Scientist: A tyrosine on one of the target's helices lies against several binder side chains at once. The target is a DNA-binding Xre family transcriptional regulator from Deinococcus, and the binder is a 75-residue minibinder.

Target: MSYTHWKLASLLAERGFSAYALAKASGISQPNTIYRIAKPGHEPKRVDLPTLTAVLDGLRKLTGEDIQIADVLEYVPDLES

Starting binder: HLSGIRRSIYRLAEEANRIAFRIAANNDPDSERARRADEIVVTSVYVMDTINEGGSLEEVLRAADELLALIRALQ

Co-folded model of the target and the binder:
């Protein structure tokens, strides 16, 4: 069975940043937009493309790294194909 | 009544969100207190979303139990 995996919470933990720090760095006016997609062990049902952009921009600001979509979202294809 | 229980849990989560957000904002971000407050903020949003999205009573209670455990750990 193929699936996608949202990796924001684990990335934040690995880099030592809080969801609060990301909400500030992302510039999103409603911080709950970040908080609802930063719960460890929880896969969000939806992430809007503007939100994804703000998350990536915020992560690049916090880490100084060239953060890409693959760092926050993984596609795992069916292994039996 | 089941709707009354959901409403009470929602109010708990709103209160926890407000208080924990202030703690996260007013403490050293590297401190244990700020880190624990951040977990409470994230989990409180999850509780509220679970209720708003029509989660079962079992799902709501499980999320609320997680939130309460985090609050106790902060104190």

Colleague: The structures and binding effects all come from computation rather than measurement, so they may be mistaken. Each trial makes replacements in the best binder so far, the baseline, and is compared with it.

Scientist: What does D38H/V42Q do? In binder helix 2, D38 touches target S18 and A19 and hydrogen-bonds to the backbone of target A19 and Y20, while V42 rests against target Y35 and K39.

Colleague: The variant is predicted to bind far more weakly and has no reliable pose. Losing a carboxylate suited to backbone hydrogen bonding may matter, but either replacement could be responsible.

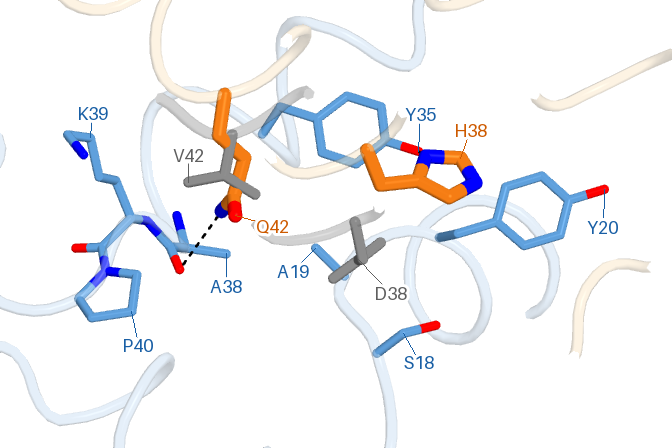
D38H/V42Q near target A19, Y20, Y35 and K39, with old side chains gray, new ones orange and target residues blue. Dashes in these pictures mark polar contacts in a single prediction; the discussion ignores those that don't recur across predictions.

Scientist: And D38R/V45G? Besides D38, this changes the helix 2 valine that touches target N32, Y35 and R36.

Colleague: It comes out far behind in the prediction, with its placement uncertain. Arginine reverses the charge, while glycine removes packing and may loosen the helix.

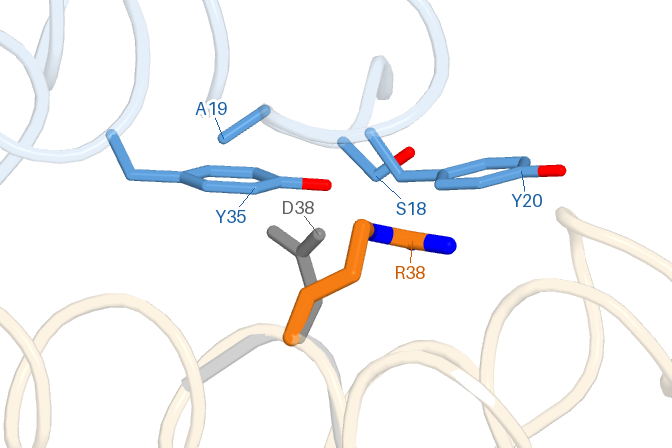
D38R laid onto the earlier pose, near target S18, A19, Y20 and Y35.

Scientist: In A25V/E53K, the helix 1 alanine starts against target Y20, and the helix 2 glutamate forms a salt bridge with target K45. What happens?

Colleague: The pair is predicted to be strongly deleterious, and no dependable arrangement emerges. Repulsion between lysines or crowding by valine could explain it.

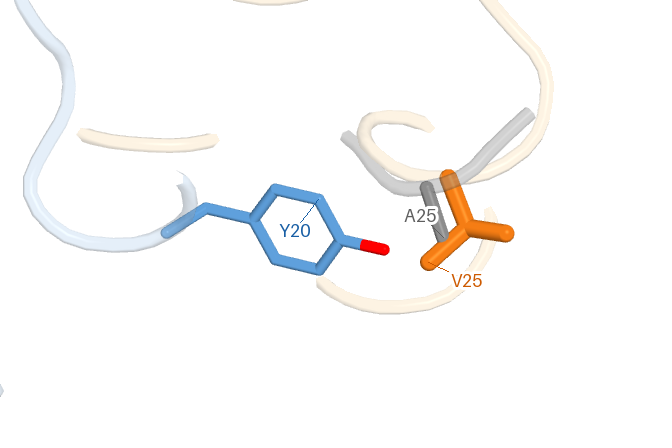
A25V laid onto the earlier pose, beside target Y20.

Scientist: What about D49Y alone? D49, on helix 2, lies against target R36 and forms a salt bridge with it.

Colleague: Predicted binding is far weaker, with no trustworthy pose. Tyrosine cannot supply the negative charge that arginine probably favors here, and its bulk may also interfere.

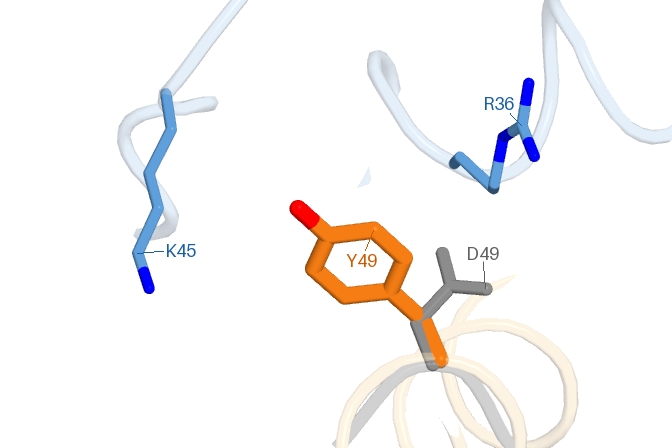
D49Y with target R36 and K45.

Scientist: V42E/V45L changes two valines that both touch target Y35. How does it fare?

Colleague: It falls far behind in the prediction and cannot be placed with confidence. A charge beside the aromatic ring may be costly, or leucine may fit poorly.

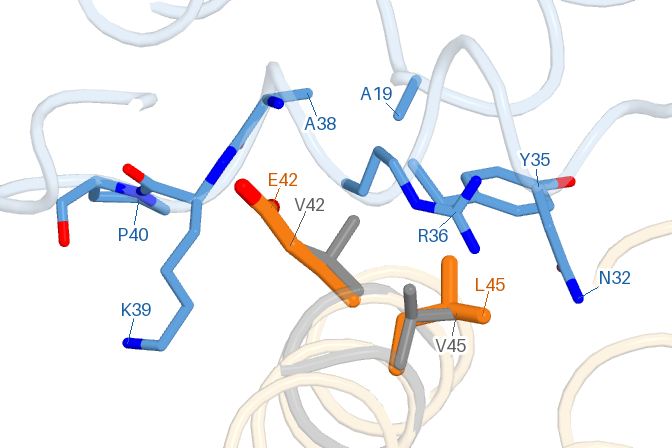
V42E/V45L laid onto the earlier pose, near target N32, Y35, R36 and K39.

Scientist: And A24L/Y46D? A24, on helix 1, touches target Y20, and Y46, on helix 2, lies against target K39 and H42.

Colleague: This design is predicted to bind more tightly and becomes the baseline. L24 still meets target Y20, and D46 forms a salt bridge with target K39. More nonpolar surface, charge pairing or both may help.

Other contacts shift too. Binder N17 gains a hydrogen bond to target N32, which binder F21 now touches. Binder D38 gains a hydrogen bond to target Y35 but loses its contact with target S18 and its bond to the target A19 backbone. Binder A25 eases away from target Y20.

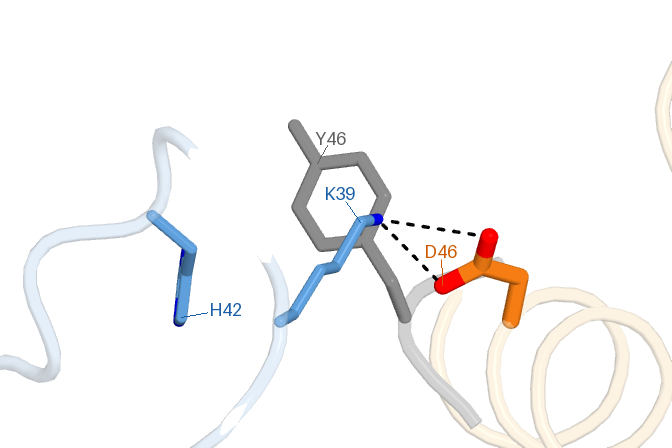
Y46D with target K39 and H42.

Scientist: From that baseline, what does D38S/M48S do? D38 now bonds to target Y35, while M48, also on helix 2, only grazes target N32.

Colleague: It is predicted to bind much more weakly, and its pose is unresolved. Serine may be too short to reach the tyrosine, though losing methionine could contribute.

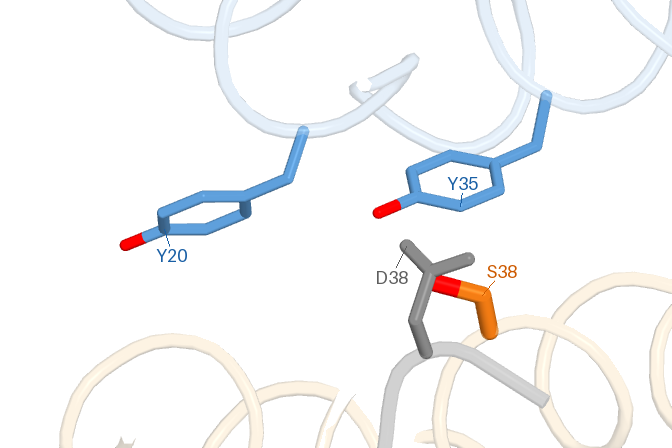
D38S with target Y20 and Y35.

Scientist: What of L24F/D38K, where the old residues touch target Y20 and Y35, respectively?

Colleague: The prediction puts it far behind, without a credible pose. All four replacements of D38 so far accompany large losses, suggesting that aspartate matters, but none comes alone. Here phenylalanine might also be too bulky.

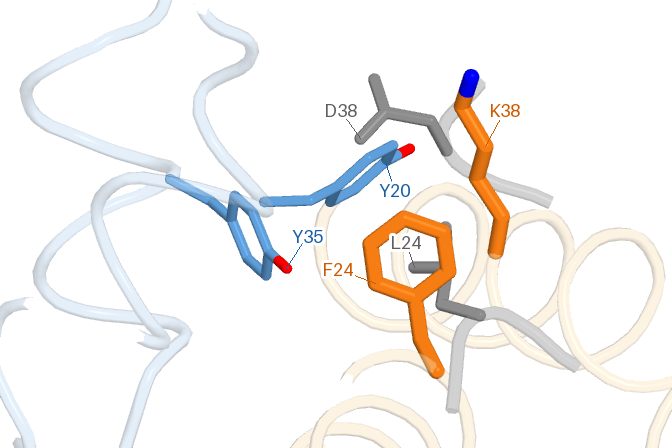
L24F/D38K with target Y20 and Y35.

Scientist: And V42Y? In the baseline, that valine sits against target Y35.

Colleague: The replacement is predicted to be beneficial, and it joins A24L/Y46D in the baseline. Y42 keeps the contact with target Y35 and reaches K39 and P40 in a target loop, although binder F21 loses target N32. The broad ring probably covers proline and lysine's hydrocarbon stem better than valine can.

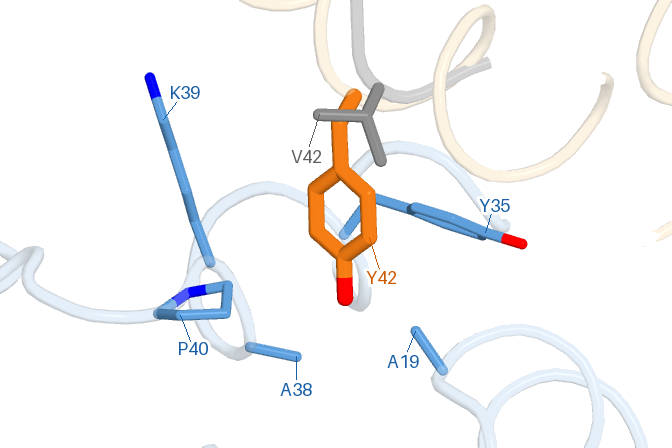
V42Y with target Y35, K39 and P40.

Scientist: E14Q changes a helix 1 residue with no lasting target contact. Does it matter?

Colleague: It is predicted to be neutral, so the baseline stays. Glutamine finds no steady partner either, suggesting that this charge matters little.

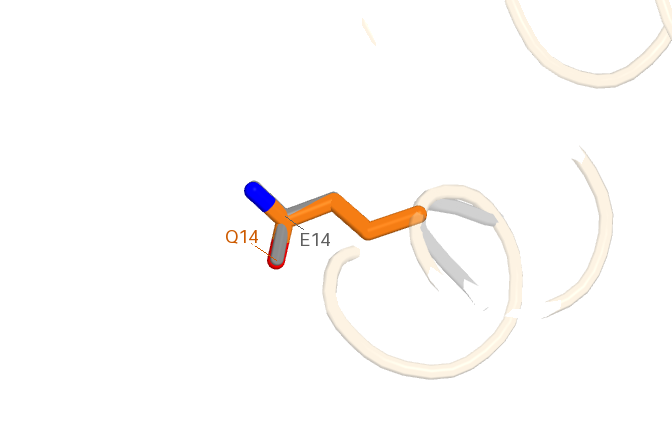
E14Q, with no target residue close enough to draw.

Scientist: What about E15D next door, where the glutamate also lacks a steady contact?

Colleague: Predicted binding is about the same, and E15 stays. The shorter acid does not engage the target, and binder F21 regains target N32 without evident benefit.

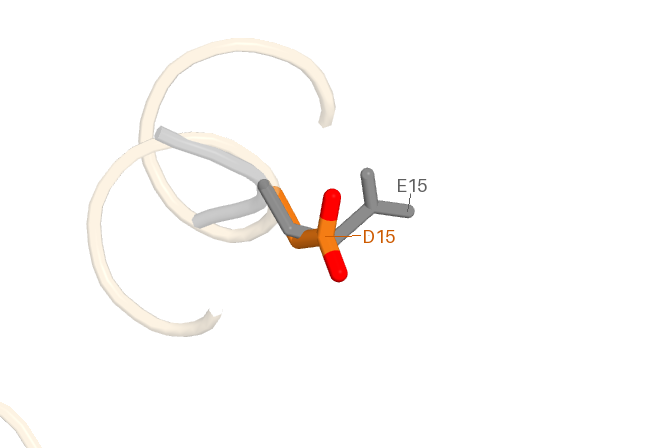
E15D, with no target residue within drawing range.

Scientist: And A25M/V41T? A25 now just brushes target Y20, while V41, on helix 2, rests on target Y35.

Colleague: This pair is predicted to bind more weakly. Both new residues keep those contacts, and binder F21 regains target N32, so the contacts do not explain the loss. Threonine's hydroxyl may suit the ring less than valine's methyl does, but methionine could also be responsible.

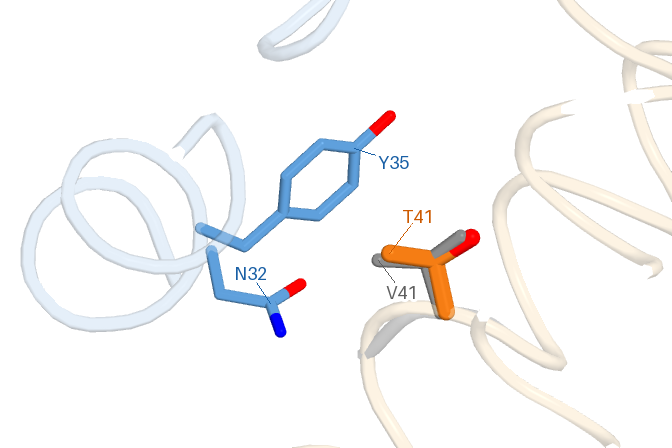
V41T with target N32 and Y35.

Scientist: How does L2M/E14Q fare? Neither helix 1 residue has a persistent target contact.

Colleague: It comes out about level in the prediction and is not kept. Both new side chains remain unengaged, which probably explains it.

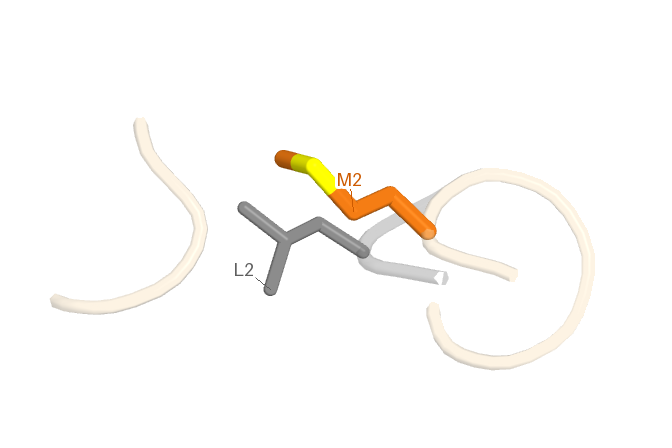
L2M, with no target residue near enough to show.

Scientist: And L2M/T43Q? Like L2, T43 on helix 2 has no regular partner on the target.

Colleague: The predicted effect is neutral, leaving the baseline unchanged. Neither new residue makes a steady contact, and the return of binder F21 to target N32 again seems unimportant.

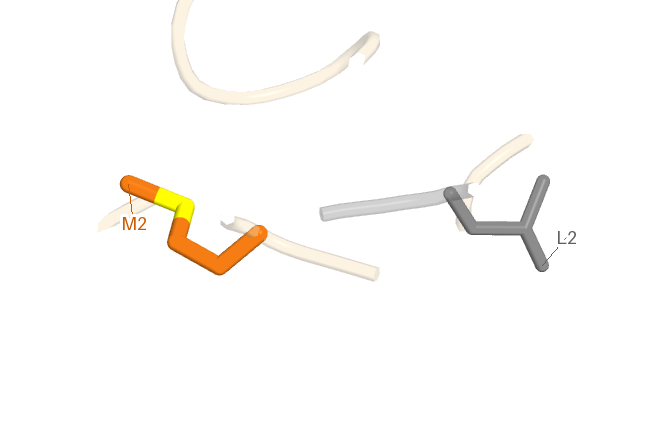
L2M, with the old binder laid onto the new pose and no target residue close enough to draw.

Scientist: What does N17I/D49N do? N17, on helix 1, hydrogen-bonds to target N32, and D49 pairs with target R36.

Colleague: It is predicted to be strongly deleterious. I17 only skims target N32, while N49 still touches target R36 but without the salt bridge. Either lost bond could matter, though the result agrees with D49Y in suggesting a need for negative charge there.

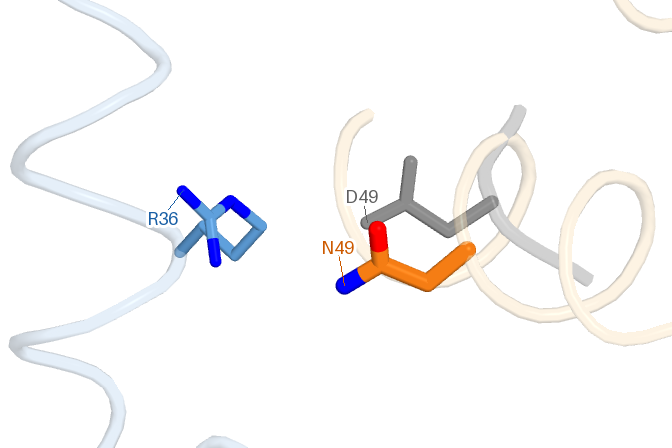
D49N with target R36.

Scientist: And L12F/E15D, at two helix 1 positions without stable target contacts?

Colleague: Predicted binding is essentially unchanged, so neither is kept. The new ring and shorter acid presumably sit too far from the target to contribute.

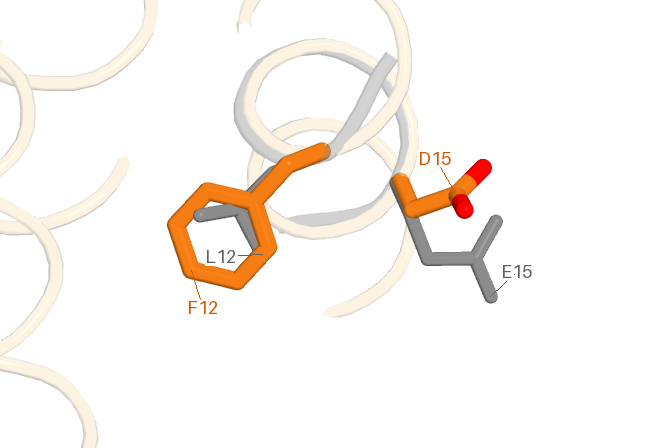
L12F/E15D, with no target residue near enough to draw.

Scientist: Which design is best overall?

Colleague: The one carrying A24L/V42Y/Y46D. It is predicted to bind far more tightly than the starting binder, with a confidently modelled interface.

Its sequence: HLSGIRRSIYRLAEEANRIAFRILANNDPDSERARRADEIVYTSVDVMDTINEGGSLEEVLRAADELLALIRALQ

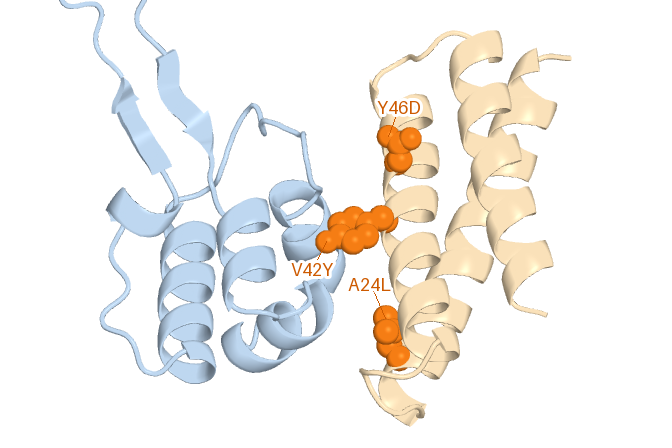
The whole complex, with the target pale blue, the binder pale orange and the A24L/V42Y/Y46D side chains as orange spheres.

Scientist: So what does this target want from a binder?

Colleague: The predictions favor nonpolar packing around its two interface tyrosines, with acids facing the nearby basic residues. On binder helix 1, that means aromatic F21 against target Y20, P31 and Y35, aliphatic L24 against target Y20, and the N17 amide bonding to target N32.

On helix 2, they favor compact nonpolar residues, with V41 against target Y35 and V45 against target N32 and R36. A tyrosine at binder position 42, spanning target Y35, K39 and P40, is the only gain traced to a single replacement. Binder D38 hydrogen-bonds to target Y35, while binder D46 and D49 pair with target K39 and R36, respectively.

The predictions disfavor giving up the acid at binder position 49. They also argue against replacing binder N17, D38, V41 or V45, or enlarging A25, though that evidence comes only from paired replacements. The changes tried at binder positions 2, 12, 14, 15 and 43 offer no predicted gain.